Target, an HTH hxlR-type domain-containing protein from unclassified Acidobacteriota: MSDLKEAEIKTLRIACQALGRKWTFQVLGELCRQPLRFNELQQRLPWISGRSLGRVLHHLENAGVIDRRVNDNRPPNVIYSIPTGDVLLREIIGLLARWGSQRSGKLAPPGKVPGEDNRR

Starting nanobody, numbered sequentially along the chain: EVQLVESGGGLVQPGGSLRLSCTTSTSILSEYIMGWYRQAPGKQRELVASIYDDGDTDYADSMKGRFTISRDNARNTVFLEMNNLTTEDTAVYYCNAIKLGYGDSRETYWGQGTQVTVSS

Predicted starting complex, target first:
Amino acid sequence: MSDLKEAEIKTLRIACQALGRKWTFQVLGELCRQPLRFNELQQRLPWISGRSLGRVLHHLENAGVIDRRVNDNRPPNVIYSIPTGDVLLREIIGLLARWGSQRSGKLAPPGKVPGEDNRR
Amino acid sequence: EVQLVESGGGLVQPGGSLRLSCTTSTSILSEYIMGWYRQAPGKQRELVASIYDDGDTDYADSMKGRFTISRDNARNTVFLEMNNLTTEDTAVYYCNAIKLGYGDSRETYWGQGTQVTVSS
């Protein structure tokens, strides 16, 4: 890990404001797999209350991290998604999931050596 | 059913301060995400600040450090304290209330707006 410059540390503030809310990465992880409706997100994340899920979705929408789209179906469906062009966000989420998996491996039986992310 | 009344706008000199108030018709602050938005002539309405039902807050980056959203549940009132105002802050300021329902139902209410003019 190279040293971060002062300006880069200030830019992390923007990322923290956009992504620093409770449940953010769990919601984004599900949305990386496919666009989802509110009830589908709730079914995949049953430990998150409906009120908490509503709050984090509203924040992520306001921050421009996700899109909320009402389609033309009858009745209309509301679909949440990560913008199709945000390749960097999707990569960040994937790296975070990998990092988490490696930490779970460190909690496995003795003798297991966690691997480094080979994309680095 | 929910009525929102803004007050506290007016003419102020650059560098000055104003405090906007938004009074609600019923005790809704513990159930709603409250927000302040603004719209300058010829521009789109933009978020200024939100205060969530759990007390958490969001601020647009350009307002951070100068504006403070707060609430007084006993008086059914949300405030926006605006400091170090510049001519770029001239706009109609709107109070907004959003109740997030299950299945992504959104009940949204807007006030009529209060004019803020920053001019020497």
């Amino acid at each position: 890990m190279s040293d971060l410059k002062e300006a880069e540390i200030k830019t992390l503030r923007i990322a923290c404001q956009a992504l620093g809310r409770k449940w953010t990465f769990q919601v984004l992880g599900e949305l990386c797999r496919q666009p989802l409706r509110f009830n589908e997100l709730q079914q995949r994340l049953p430990w998150i209350s409906g009120r908490s899920l509503g709050r984090v979705l509203h924040h992520l929408e306001n921050a421009g991290v996700i899109d909320r789209r009402v389609n033309d179906n009858r009745p209309p469906n509301v679909i949440y998604s990560i913008p199709t062009g945000d390749v960097l966000l999707r990569e960040i989420i994937g790296l975070l999931a990998r990092w988490g998996s490696q930490r779970s491996g460190k909690l496995a039986p003795p003798g297991k050596v966690p691997g480094e992310d080979n994309r680095r | 059913e929910v009525q929102l009344v803004e007050s506290g706008g007016g003419l102020v000199q650059p560098g000055g301060s104003l405090r906007l108030s938004c009074t609600t018709s019923t005790s809704i602050l513990s159930e709603y995400i409250m927000g302040w938005y603004r719209q300058a002539p010829g521009k789109q309405r933009e978020l200024v600040a939100s205060i969530y039902d759990d007390g958490d807050t969001d601020y647009a980056d350009s307002m951070k450090g100068r504006f403070t959203i707060s609430r007084d549940n006993a008086r059914n009132t949300v405030f926006l304290e605006m400091n170090n105002l510049t001519t770029e802050d001239t706009a109609v300021y709107y109070c907004n209330a959003i109740k997030l329902g299950y299945g992504d139902s959104r009940e949204t209410y807007w006030g009529q707006g209060t004019q803020v003019t920053v001019s020497s």

Nothing was assayed; every structure and every effect on binding is a model's prediction.

## Design 1

L100F, Y102T and R106L changed CDR3 of the starting nanobody, the first reference. L100 had rested on target G54, Y102 had no steady contact, and R106 had formed a salt bridge with target E61 while lying against the like-charged R68.

Following these edits, the binder was predicted to bind more weakly. F100 spread over target F38, G54 and H58, L106 met target V78, and T102 made no steady contact. The lost salt bridge may have outweighed the added packing, but no edit was isolated.

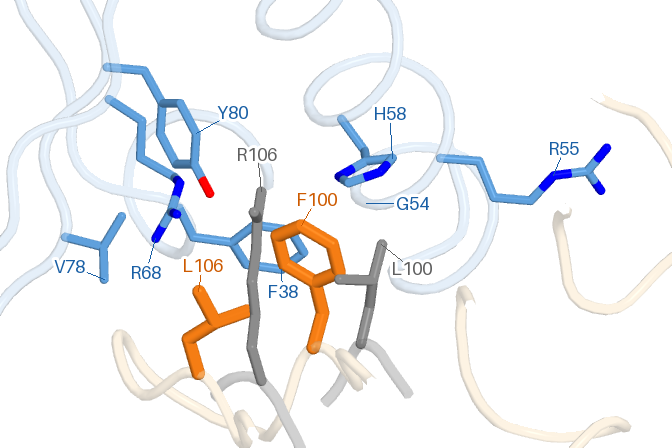
L100F and R106L near target F38, G54, H58, R68 and V78, with old side chains gray, new ones orange and target residues blue. Only one of the repeated predictions is pictured each time, with dashes for its possible hydrogen bonds; the text follows the consensus of the predictions, so the two can differ.

## Design 2

T57K in CDR2 was paired with L100Y. The backbone of T57 had hydrogen-bonded to target R21, and L100 had touched target G54.

The variant, modelled with the target, seemed about as good a binder as the reference, which stayed. Y100 reached target F38, G54 and H58, while K57 only grazed R21. Extra packing and the lost hydrogen bond may have cancelled out.

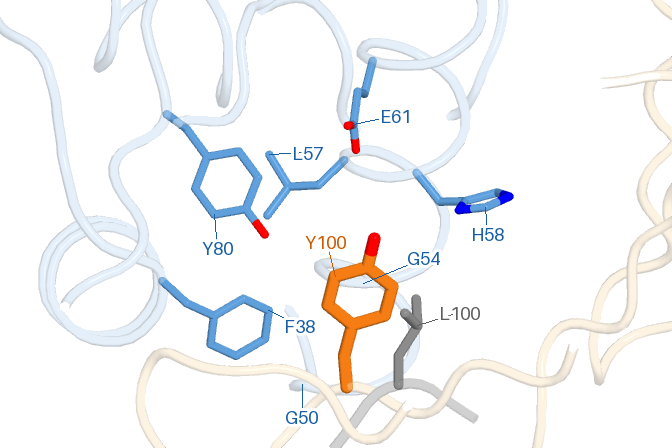
L100Y among target F38, G54, H58 and Y80.

## Design 3

S105Y and T108D replaced CDR3 residues that had no steady target contact.

The pair yielded a binder predicted to grip more firmly, and it became the reference. Y105 lay against target P75, while D108 stayed clear of the interface. Aromatic rings pack well against proline, making Y105 the likelier contributor, although neither edit was tried alone.

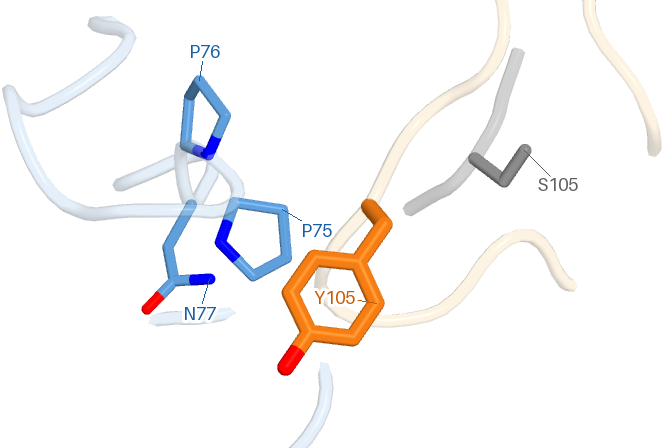
S105Y beside target P75, P76 and N77.

## Design 4

I33L in CDR1 came with D56N in CDR2 and I98V in CDR3. I33 had leaned on target H58, I98 had brushed it, and D56 had made a salt bridge with target R21.

With these edits in place, the reference remained the better predicted binder. L33 still met H58, V98 fell short, and N56 touched R21 without pairing charges. Binder S50 also lost its hydrogen bonds to target H58 and N62. Gains at binder Y52 and D54 apparently did not compensate.

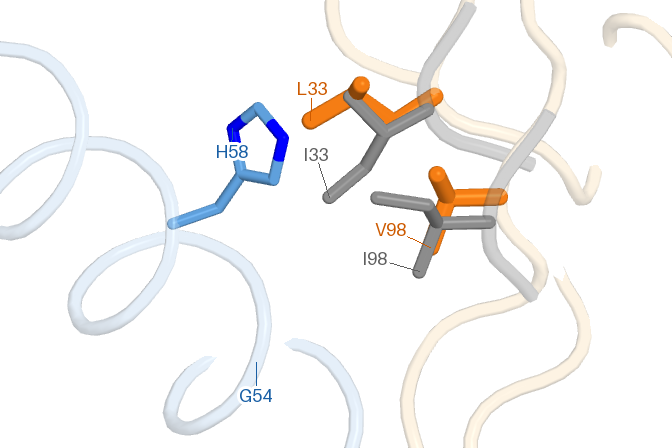
I33L and I98V near target G54 and H58.

## Design 5

Y52F removed a hydroxyl from CDR2. Y52 had lain against target R55 and H58 and hydrogen-bonded to the backbone of target H59.

Following Y52F, predicted binding was weaker, and the edit was dropped. F52 touched R55, H58 and H59 but could not form the hydrogen bond. Binder S50 lost its bond to H58, and binder Y102, which in this reference engaged target F38 and Y80, let go of them. The hydroxyl probably helped seat the interface.

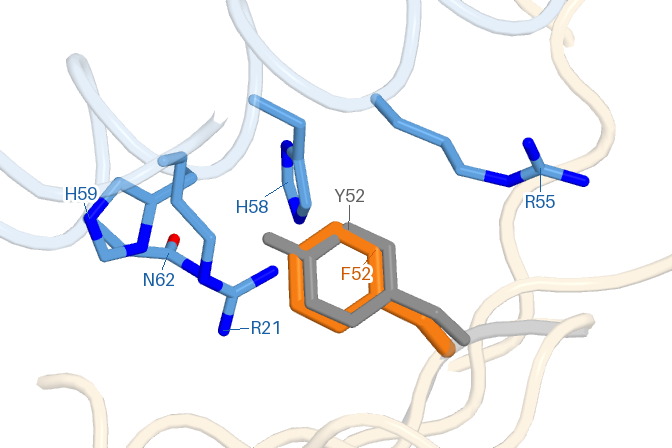
Y52F among target R55, H58 and H59.

## Design 6

S30N altered a CDR1 residue whose backbone hydrogen-bonded to target R51.

The modelled S30N variant seemed about equal as a binder, so the reference stood. N30 kept the bond, as might be expected of a main-chain contact. A new salt bridge from binder E31 to R51 brought no evident benefit.

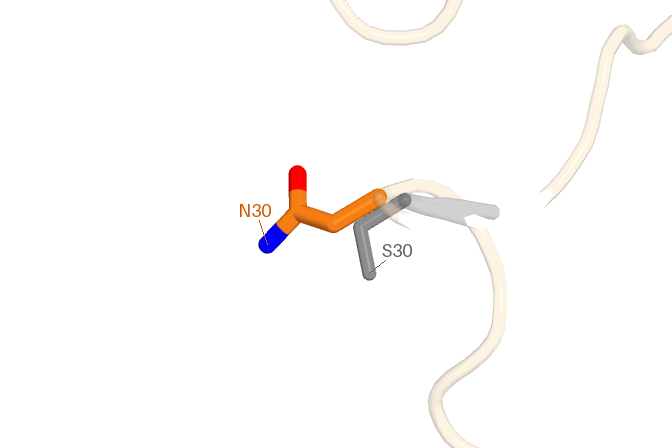
S30N, with no target residue close enough to be drawn.

## Design 7

D104S shortened and neutralised a CDR3 residue. In the reference, D104 had a salt bridge with target R37 and hydrogen bonds to the N39 side chain and the backbones of target F38 and N39. Its own backbone paired with that of target V78.

D104S yielded a binder predicted to grip far less firmly, and was discarded. The model could no longer place the nanobody reliably. Serine presumably could not replace a carboxylate that both balanced an arginine and accepted backbone hydrogen bonds.

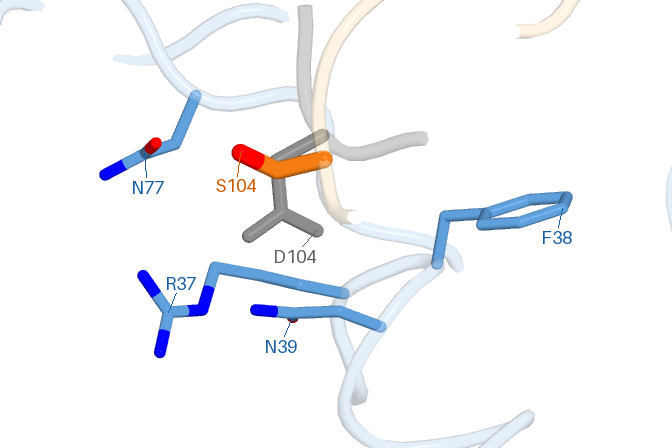
D104S near target R37, F38 and N39.

## Design 8

R106Q took a positive charge out of CDR3. R106 had paired with target E61 while sitting against target R68.

Set against R106Q, the reference was computed to be the better binder and was kept. Q106 hydrogen-bonded to R68, but the E61 salt bridge was gone, and binder Y102 lost target F38 and Y80. Relieving the like-charge contact apparently did not repay those losses.

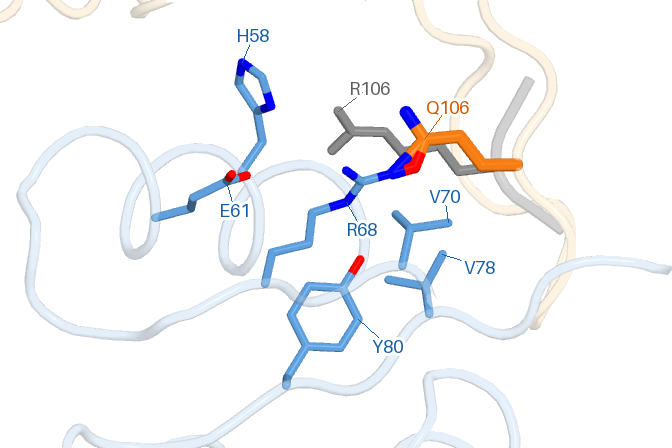
R106Q among target E61, R68, V78 and Y80.

## Design 9

D53S replaced the CDR2 aspartate that formed salt bridges with target R51 and R55.

Following D53S, the binder was predicted to bind far more weakly, leaving the reference unchanged. No dependable binding mode emerged. These arginines lie a helical turn apart, and a negative charge shared between them probably anchored CDR2.

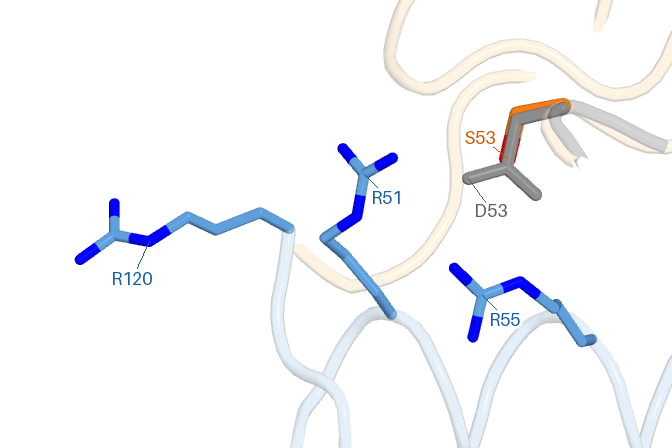
D53S laid onto the earlier design's pose, near target R51 and R55.

## Design 10

I33L was tried alone, moving the branch point of a side chain that rested on target H58.

The variant appeared a far weaker binder in the model, with no trustworthy placement, and was set aside. Isoleucine's shape may matter beyond its hydrophobicity. However, L33 had still reached H58 in design 4, and the contacts do not explain why it fared worse alone.

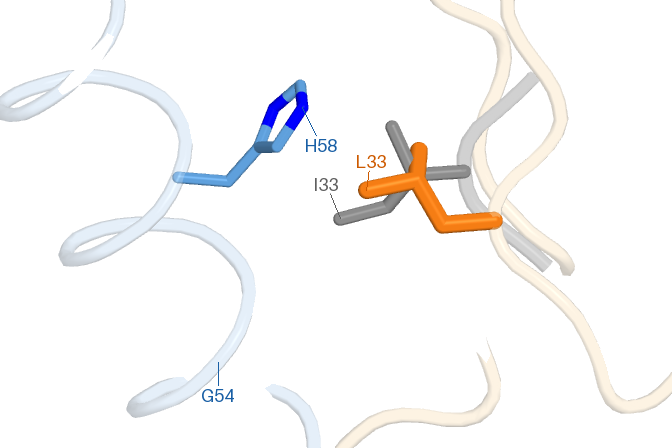
I33L beside target G54 and H58.

## Design 11

S30Q, D53W and D104H touched every CDR. The S30 backbone had bonded to target R51, D53 had bridged target R51 and R55, and D104 had engaged target R37, F38, N39 and V78.

Together they yielded a binder with a far weaker predicted grip, and none was kept. The complex could not be modelled with confidence. Losing the aspartates was the likely cause, since replacing either with serine had been similarly damaging.

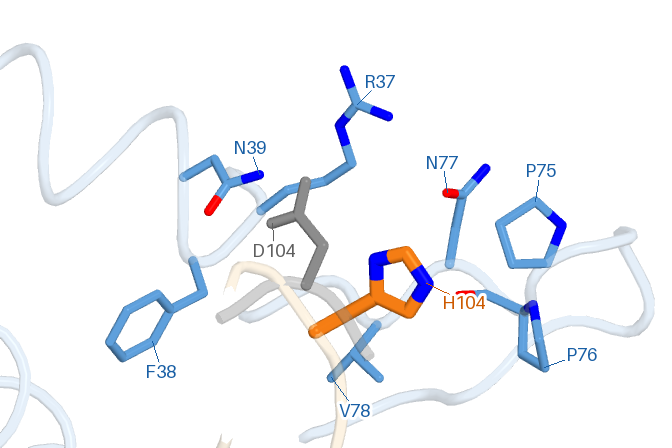
D104H among target R37, F38, N39 and V78.

## Design 12

I33L was combined with D56E and, in CDR3, G101V. I33 had contacted target H58, D56 had paired with target R21, and G101 had skimmed target F38, G50 and R51.

The reference remained by far the better predicted binder. The variant's position on the target was uncertain. Because I33L alone had done likewise, little could be inferred about E56 or V101.

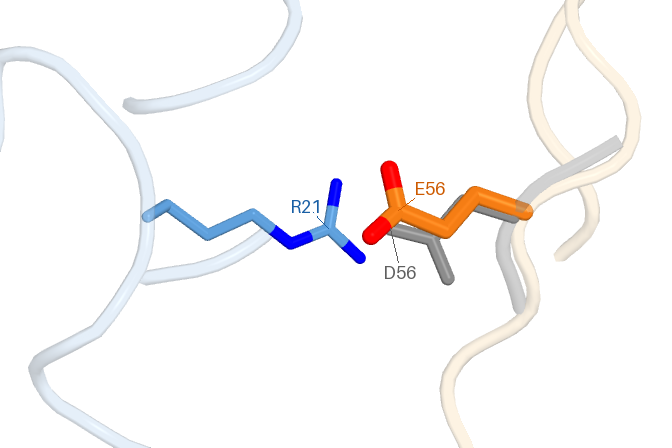
D56E laid onto the earlier design's pose, beside target R21.

## Design 13

G101P replaced the CDR3 glycine that lay only loosely against target F38, G50 and R51.

Following G101P, predicted binding was stronger, and this became the reference. P101 settled against G50 and R51, binder L100 shifted from R51 to target G54, and binder D54 gained a salt bridge with target R55. Proline probably filled a small gap and may also have stiffened the loop in a suitable shape.

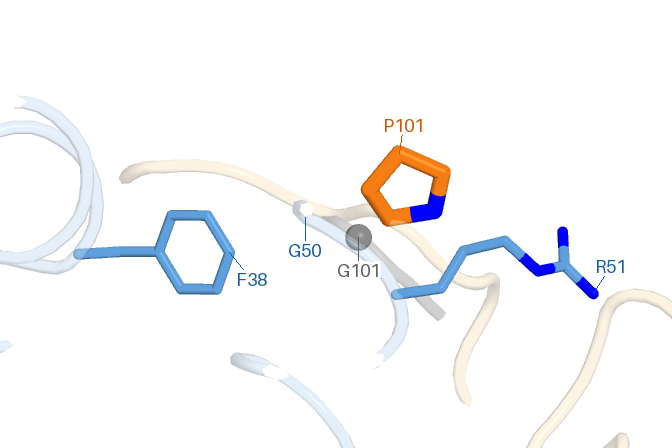
G101P near target F38, G50 and R51.

## Design 14

S30N returned alongside Y102F and R106P. The S30 backbone had bonded to target R51. Y102 had covered target F38 and G54 and hydrogen-bonded to target Y80, and R106 had paired with target E61 next to R68.

Modelled in complex, the variant seemed a stronger binder and took over as the reference. N30 kept the backbone bond, F102 stayed on F38 and G54, and P106 met target V78. S30N had been neutral alone, which pointed to the CDR3 edits. Leucine at 106 had also reached V78, so any advantage of proline may lie in restraining the loop.

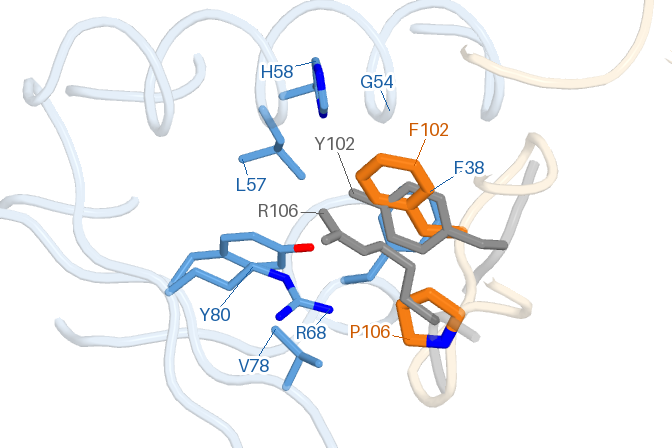
Y102F and R106P among target F38, G54, R68, V78 and Y80.

## Design 15

D53L and D104R replaced the aspartate facing target R51 and R55 and the one held by target R37, F38, N39 and V78.

This yielded a binder expected to grip far less firmly, and the reference was retained. No reliable complex was obtained. Leucine offered the arginines no countercharge, and R104 would probably have repelled R37.

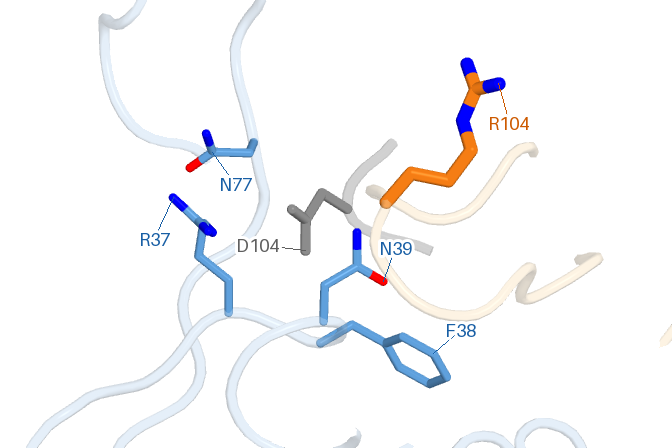
D104R laid onto the earlier design's pose, near target R37, F38 and N39.

## Design 16

F102Y restored the hydroxyl to the CDR3 ring lying on target F38 and G54.

Against F102Y, the reference held its place as the better predicted binder. Y102 kept those contacts, touched target Y80 and hydrogen-bonded to target H58, so the contacts alone did not explain the decline. Burying the hydroxyl may have cost more than its bond returned. This reversal supported a contribution from Y102F in design 14.

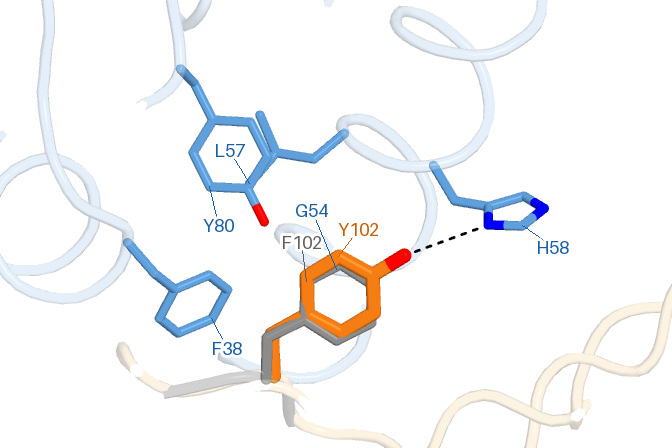
F102Y among target F38, G54, H58 and Y80.

## Design 17

D54V replaced a CDR2 aspartate that lay against target R55 and formed a salt bridge with it.

Following D54V, predicted binding was about as strong as before, and the reference stayed. V54 kept the packing without the charge. That salt bridge seemed dispensable, perhaps because binder D53 already paired with R55.

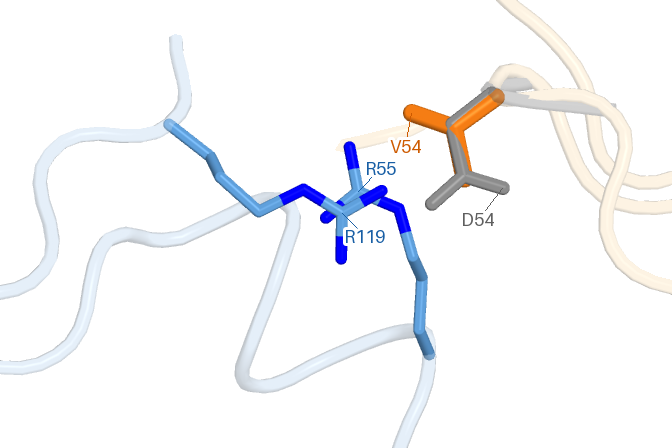
D54V near target R55 and R119.

## Design 18

E31W and I33N in CDR1 came with D54W. E31 had just reached target R51, I33 had rested on target H58, and D54 had paired with target R55.

The modelled variant seemed a far weaker binder and was not kept. It could not be positioned with any certainty. A polar residue at the sensitive position 33 was a plausible cause, though either bulky tryptophan could have contributed.

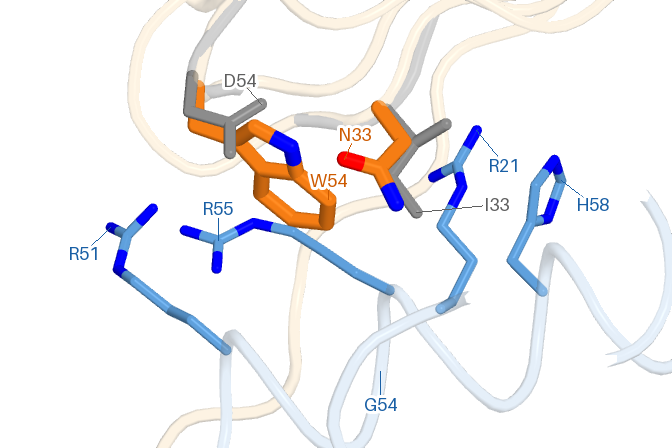
D54W and I33N laid onto the earlier design's pose, near target R51, R55 and H58.

## What the predictions favor

Design 14 was the best overall, carrying S30N, G101P, Y102F, S105Y, R106P and T108D. Its interface was modelled with confidence, and its predicted binding was far better than the starting nanobody's.

Final sequence: EVQLVESGGGLVQPGGSLRLSCTTSTSILNEYIMGWYRQAPGKQRELVASIYDDGDTDYADSMKGRFTISRDNARNTVFLEMNNLTTEDTAVYYCNAIKLPFGDYPEDYWGQGTQVTVSS

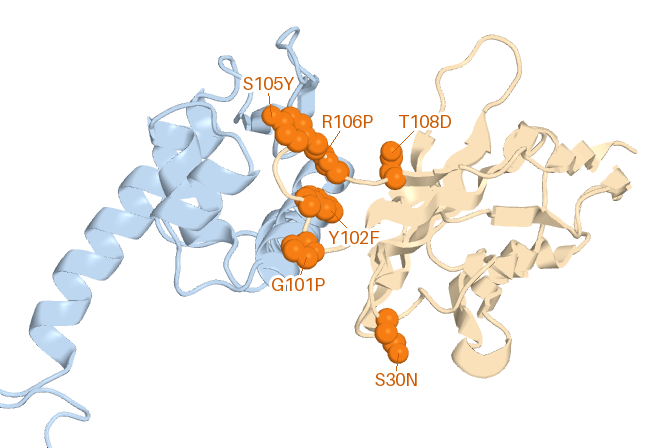
The whole final complex, with the target pale blue, the binder pale orange and side chains that differ from the start as orange spheres.

The predictions favor a binder that meets this target's arginines with well-placed aspartates. Binder D53, facing target R51 and R55, and binder D104, facing target R37 and the F38–N39 backbone, mattered most clearly: every design replacing either fared far worse. Binder D56 and D58 paired with target R21, though neither was tested alone. Around target H58, the predictions favor isoleucine at binder position 33 and tyrosine at 52.

In CDR3, they favor proline at 101 against target G50 and phenylalanine over tyrosine at 102 against target F38 and G54. Tyrosine at 105, on target P75 and P76, and proline at 106, on target V78, belonged to improved designs but were never isolated. Binder position 30 tolerated asparagine and 54 tolerated valine, while larger rings at 100 showed no benefit in the combinations tried.

The predictions argue against removing the charge at binder 53 or 104, substituting I33, stripping the hydroxyl from Y52, or trading R106 for glutamine.